The target is a DUF3168 domain-containing protein from Deinococcus.

Target sequence: MPDPRGSGAAAVSIAQDLHDRLRAALPPQVPVLLPEQFNVPLDAAPLDVQGRPAVGKGERGLGLYLQQHPQGYVQVYDPQPIMTTSGMYDEHWATVDAIAATDAAADALLVLVRRTLGGTPRTGGRTKVTTPPRITREPGSVRISIQFSVRTAHPR

Starting nanobody, numbered sequentially along the chain: QVQLQESGGGLVQPGSSLRLSCAASGFTFDDYDMHWVRQAPGKGPEWVSIIRGGIGAKNYATSVKGRFSISRDNPSKTLYLQMNSLRPEDSAVYYCARSKPGLPPGYLIRNPDYRGQGTQVTVSS

The two are predicted to dock like this:
Amino acid sequence: MPDPRGSGAAAVSIAQDLHDRLRAALPPQVPVLLPEQFNVPLDAAPLDVQGRPAVGKGERGLGLYLQQHPQGYVQVYDPQPIMTTSGMYDEHWATVDAIAATDAAADALLVLVRRTLGGTPRTGGRTKVTTPPRITREPGSVRISIQFSVRTAHPR
Amino acid sequence: QVQLQESGGGLVQPGSSLRLSCAASGFTFDDYDMHWVRQAPGKGPEWVSIIRGGIGAKNYATSVKGRFSISRDNPSKTLYLQMNSLRPEDSAVYYCARSKPGLPPGYLIRNPDYRGQGTQVTVSS
Repeated sequence: MPDPRGSGAAAVSIAQDLHDRLRAALPPQVPVLLPEQFNVPLDAAPLDVQGRPAVGKGERGLGLYLQQHPQGYVQVYDPQPIMTTSGMYDEHWATVDAIAATDAAADALLVLVRRTLGGTPRTGGRTKVTTPPRITREPGSVRISIQFSVRTAHPR
Repeated sequence: QVQLQESGGGLVQPGSSLRLSCAASGFTFDDYDMHWVRQAPGKGPEWVSIIRGGIGAKNYATSVKGRFSISRDNPSKTLYLQMNSLRPEDSAVYYCARSKPGLPPGYLIRNPDYRGQGTQVTVSS
């Protein structure tokens, strides 16, 4: 679990904090990926004779990964800085994807992600859902994107 | 017909900045995830960054995080990579690539159907 501290403490990055909160809340069989782990599901599959993942089910690597993880997985993205309010807080937009082979599995993950990140339980920052979920459907996968406004307080 | 054309490479000194551009046509640019990948001579392909279609969420390889910035301009169908604090190890051919989630970086760089012809970046004194 993250160990956020008050004034002057080394901070866990926003992405790491989101990951740690999601890891704690989601079933252990659901991977929660940091931004630098973006390629983990892609690298799950062997390439075909032309060096390509199979087509037709989203991609062969992702398709195989989702077979191995039938409840889906969650991808955390690098936060984007928006604003600094001098002496008060920094604000970022952060995005999290819930990705699964079926609508039902993706929707179940979305509920858990929103429940986890819809509040401000233990950090000095606050998260607020800023947009309705966006659904992207591709062969063999459903991706539901949810964006948060994340505020991190300046130390007093 | 899908076309991707990278530009903006060149020979620069360490510590310099460059901005790469990628002009896209022949597909619904706004809907596609876009990547930068690079390949140095004698090395395997290296994924650099992604920007998603839609919301525009971004990820970077750890080797470039904090120095490089990916962006897109959907009206002009153009992808960008701002490269700051360049190092000799950043020297490579840089390719833009379109993809759906799930394609590995090696696949993108090896398959011309998903990438442009590349632009050379050389960082040396």

All structures and outcomes here are computed predictions, not measurements.

The first mutant is Y107I, at a CDR3 tyrosine with no stable contact to the target. It is predicted to be deleterious. The nanobody shifts position and I107 only grazes target L42, so the ring may have been supporting the loop's shape.

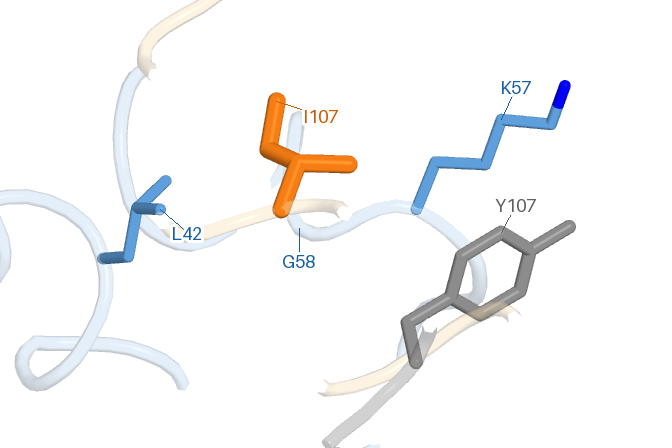
Y107I near target L42, with the old binder overlaid on the new pose (old side chain gray, new orange, target blue). Here and below, any dashes link polar atoms that lie close in one sampled model; the discussion ignores those that don't recur across predictions.

With the starting design still the current lead, H35W+N59D changes a CDR1 histidine that brushes target F38 and a CDR2 asparagine that hydrogen-bonds to the backbone of target P35 and D78. The predicted effect is strongly negative. No reliable binding mode emerges; tryptophan may be too bulky, or aspartate repelled by target D78.

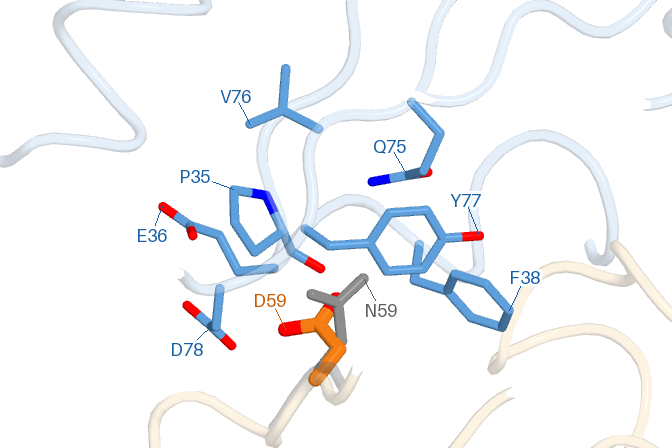
N59D near target P35, Y77 and D78, overlaid on the earlier pose.

R52D+G102F replaces a CDR2 arginine that lies against target F38, Y77 and R143 and forms a salt bridge with target D97, plus a CDR3 glycine that skims target L42 and L62. It is predicted to weaken binding sharply. The mutant cannot be placed with confidence, and either charge reversal or crowding could be responsible.

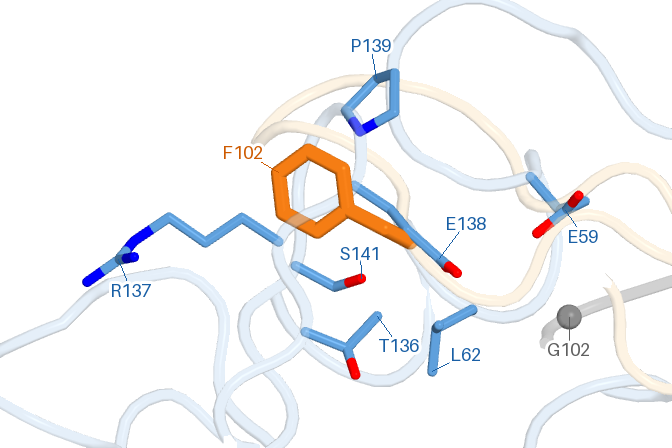
G102F near target L62 and E138, overlaid on the earlier pose.

In CDR3, L103W+N111Y enlarges a leucine resting on target E59 and an asparagine with no lasting contact. This is predicted to be highly deleterious. The complex is too uncertain to show why.

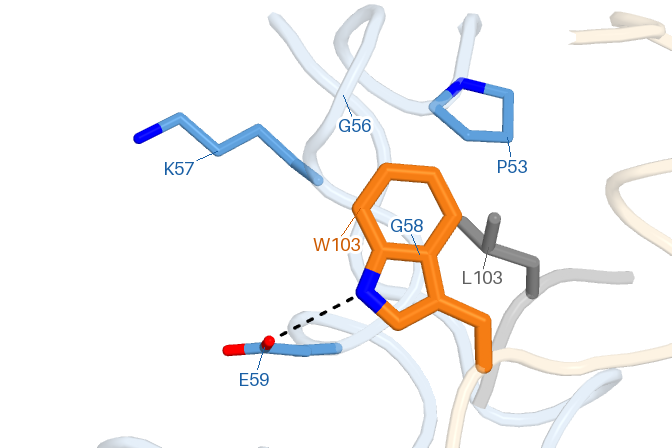
L103W near target P53 and E59.

P101F+G106R also alters CDR3, where the proline sits against target E138 and the glycine has no regular partner. The pair is predicted to be beneficial, and the mutant becomes the current lead. F101 settles against target L62, I99 and R143. R106 forms a salt bridge with target D43, touches target L47 and hydrogen-bonds to the backbone of target D43 and A45. Both nonpolar packing and charge pairing plausibly help, though this mutant cannot separate them.

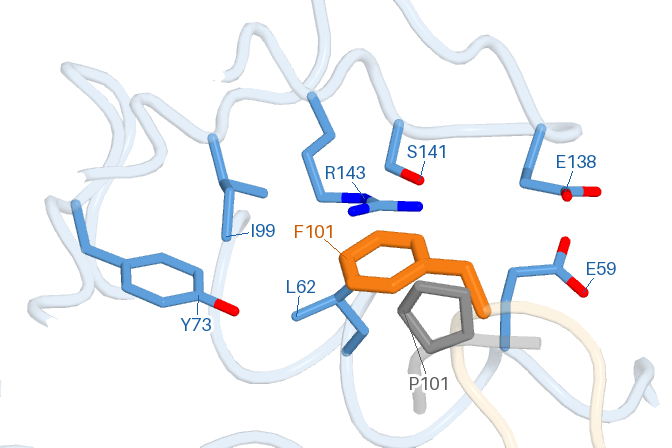
P101F among target L62, I99, E138 and R143.

G53S adds a small side chain at a CDR2 position without a consistent contact. The predicted effect is positive, and the edit joins the current lead. S53 only grazes target R143, while binder K65 gains packing against target D78 and binder F101 loses it against target R143. These changes do not clearly explain the gain.

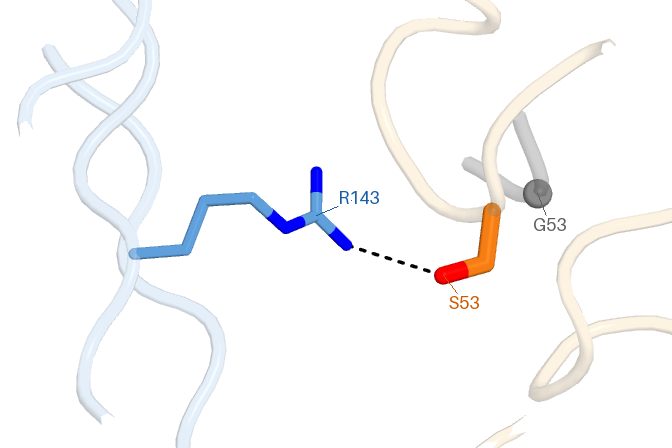
G53S beside target R143.

R52Q+N59F changes CDR2 residues that both touch target F38 and Y77. It is predicted to weaken binding greatly. No dependable pose results, perhaps partly because phenylalanine cannot reproduce asparagine's hydrogen bonds to the target backbone.

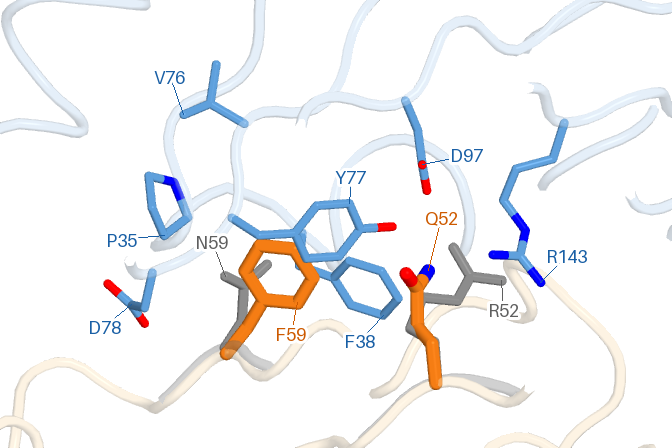
R52Q+N59F near target F38, Y77 and D78, overlaid on the earlier pose.

K100Y replaces a CDR3 lysine in faint contact with target E138. The predicted effect is large and negative. Y100 lies against that glutamate, but binder K65 loses its packing with target D78. Removing a positive charge near an acid may matter, although the contacts hardly explain so large a loss.

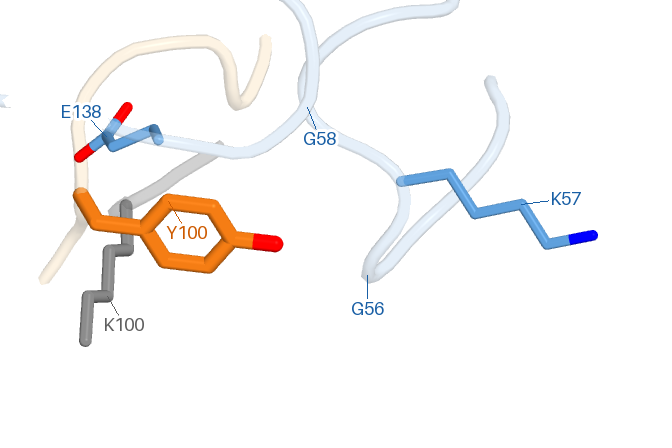
K100Y beside target E138.

F101N+Y107E swaps out two CDR3 rings: F101, now just brushing target E59 and E138, and Y107, now resting on target G51, R52 and P53. It is predicted to be strongly deleterious. N101 hydrogen-bonds to target R143, but E107 finds no stable partner, and binder R106 loses its bond to target A45. Losing the tyrosine's broad surface is a plausible cause, given that Y107I also fares poorly.

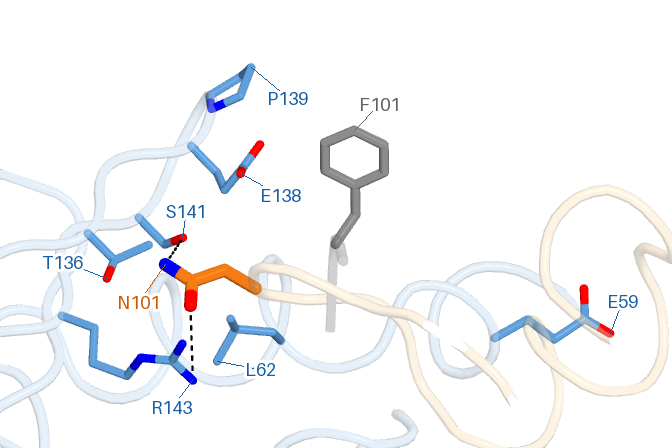
F101N near target E138 and R143.

R52K+R110D changes the CDR2 arginine, which hydrogen-bonds to target Y77, and a CDR3 arginine that skims target L47 and G51. Binding is predicted to weaken. K52 pairs with target D97 but leaves target F38 and keeps a positive charge near target R143, while D110 scarcely reaches the target's own R52. Binder Y60 also loses its backbone bond to target D78, so the losses may outweigh the new charge pairing.

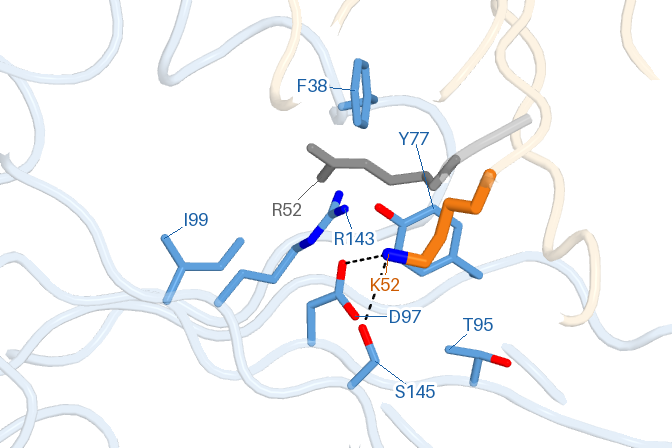
R52K among target Y77, D97 and R143.

In CDR2, G54P+N59M replaces a glycine grazing target R134 and the asparagine bonded to target P35 and D78. The predicted effect is negative. P54 meets target R134, and M59 spreads over target P35, F38, Q75 and Y77. The added packing probably fails to repay asparagine's lost hydrogen bonds, though proline could also strain the loop.

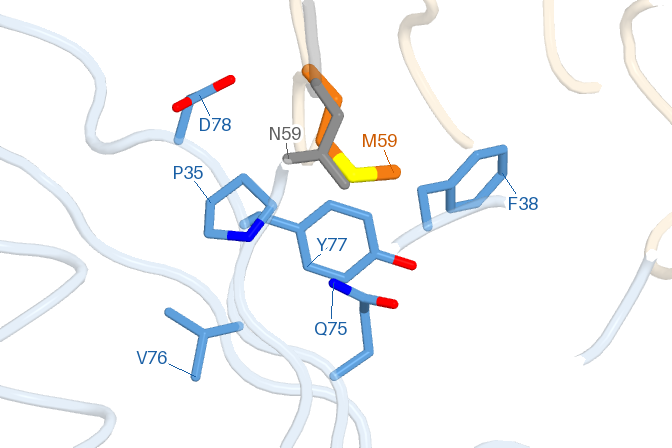
N59M near target P35, Q75 and D78.

R106Y exchanges the CDR3 arginine that engages target D43, A45 and L47. It is predicted to be deleterious. Y106 leans on target P53 instead, giving up the salt bridge and the hydrogen bond to the backbone. This single edit suggests that arginine's polar contacts matter in their own right.

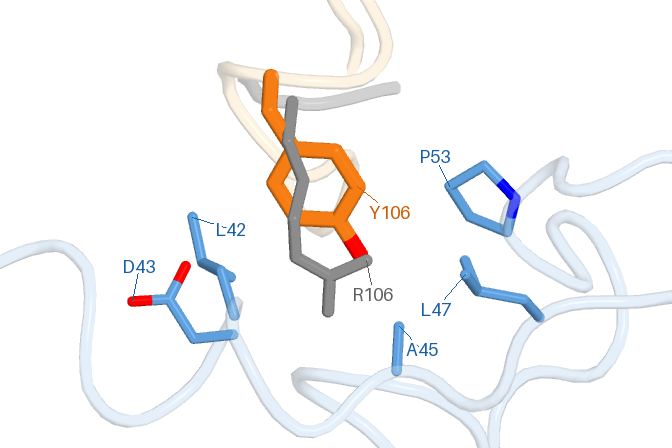
R106Y near target D43, A45 and P53.

F101I replaces the CDR3 ring that lightly touches target E59 and E138. The edit is predicted to be neutral and is not kept. I101 makes similarly faint contact with target G58 and P139, suggesting that the ring itself adds little in the current lead.

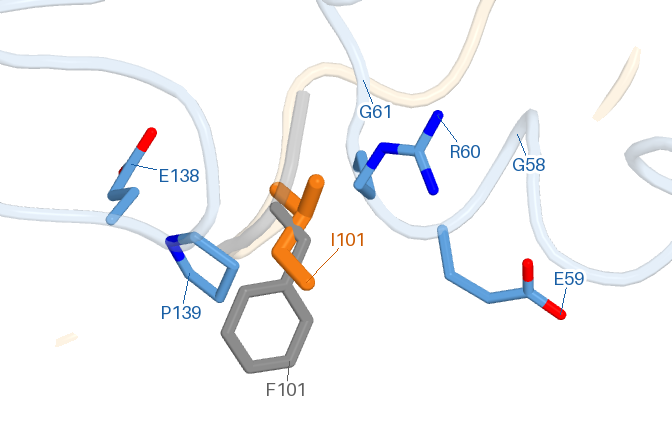
F101I near target G58, E138 and P139.

R52T+I55L changes the CDR2 arginine beside target F38, Y77 and R143, and a nearby isoleucine resting on target R134 and S145. It is predicted to strengthen binding and becomes the current lead. T52 keeps contact with target Y77, and L55 lies against target S145 and I146. Binder D33 gains a salt bridge with target R143, and the backbone of binder G56 bonds to target Q80. Removing a positive charge near target R143 may help, but that is unlikely to be the whole story: mutants carrying R52D or R52Q fare badly, and every edit at this position comes with another.

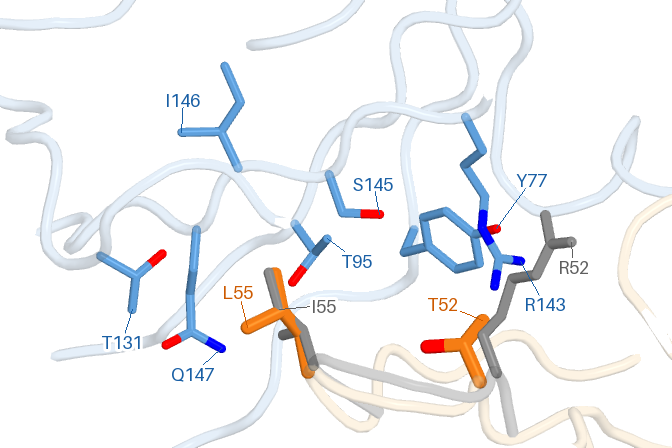
R52T+I55L near target Y77, R143, S145 and I146.

In CDR3, F101Y+G102A modifies a ring now nestled among target L62, I99, E138, S141 and R143, and a glycine skimming target L42 and R60 to L62. The predicted effect is negative. A102 gains backbone hydrogen bonds with target R60 and G61, while Y101 contacts target R60 and E138. The ring's departure from the nonpolar patch may cost more than those bonds return.

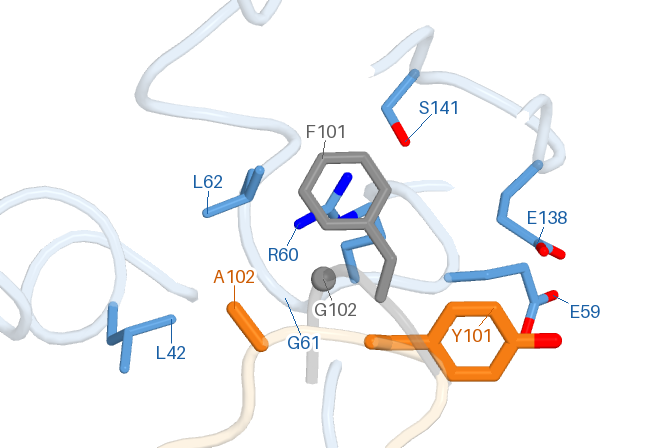
F101Y+G102A near target R60, G61, L62 and E138.

D33Y replaces the CDR1 aspartate paired with target R143. It is predicted to weaken binding severely. Y33 touches target F38 and hydrogen-bonds to target R143, but a bulky neutral ring appears to be a poor substitute for the salt bridge.

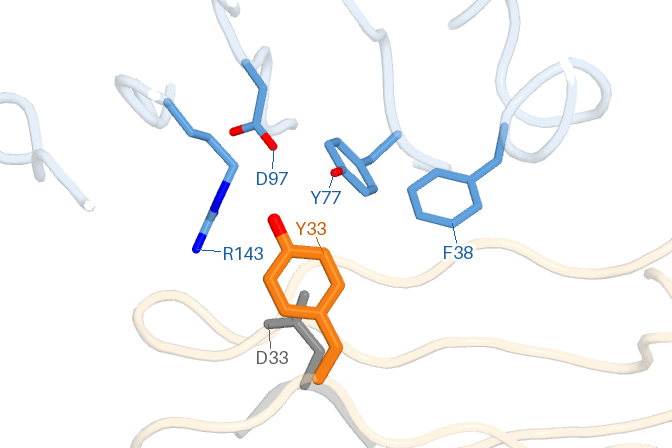
D33Y near target F38 and R143.

The best design carries R52T+G53S+I55L+P101F+G106R. It is predicted to be far better than the start, with a confidently modelled interface.

Final sequence: QVQLQESGGGLVQPGSSLRLSCAASGFTFDDYDMHWVRQAPGKGPEWVSIITSGLGAKNYATSVKGRFSISRDNPSKTLYLQMNSLRPEDSAVYYCARSKFGLPPRYLIRNPDYRGQGTQVTVSS

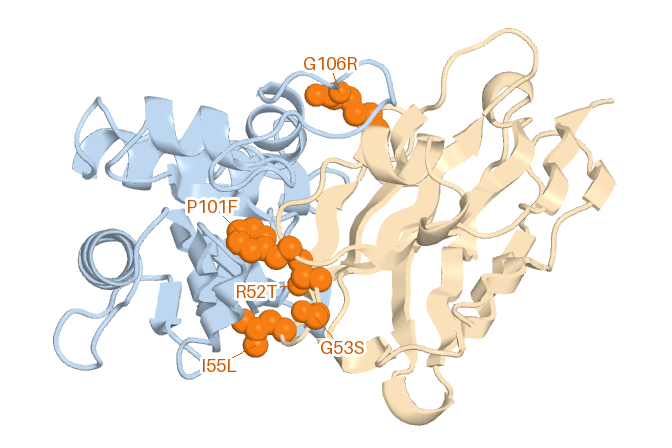
The final complex, with the target pale blue, the binder pale orange and the changed side chains as orange spheres.

The predictions favor a binder that lays CDR2 along the target's Y77 to Q80 stretch. That means backbone hydrogen bonds from binder G56, K58 and neighboring Y60, asparagine at 59, serine at 53, and threonine at 52 together with leucine at 55. Hydrophobic binder W47 and I50 cover target F38, though neither is varied here.

They also favor complementary charges: binder D33 against target R143, R106 against target D43, K100 near target E138, and K65 against target E36 and D78. In CDR3, binder Y107 covers target G51 to P53, and position 101 suits a nonpolar side chain, with phenylalanine reaching target L62 and I99.

The main thing to avoid is trading a well-placed charge for an aromatic ring, since tyrosine at binder 33, 100 or 106 is predicted to weaken binding. Replacing binder N59 or enlarging G102 also looks unfavorable, although that evidence comes only from paired edits.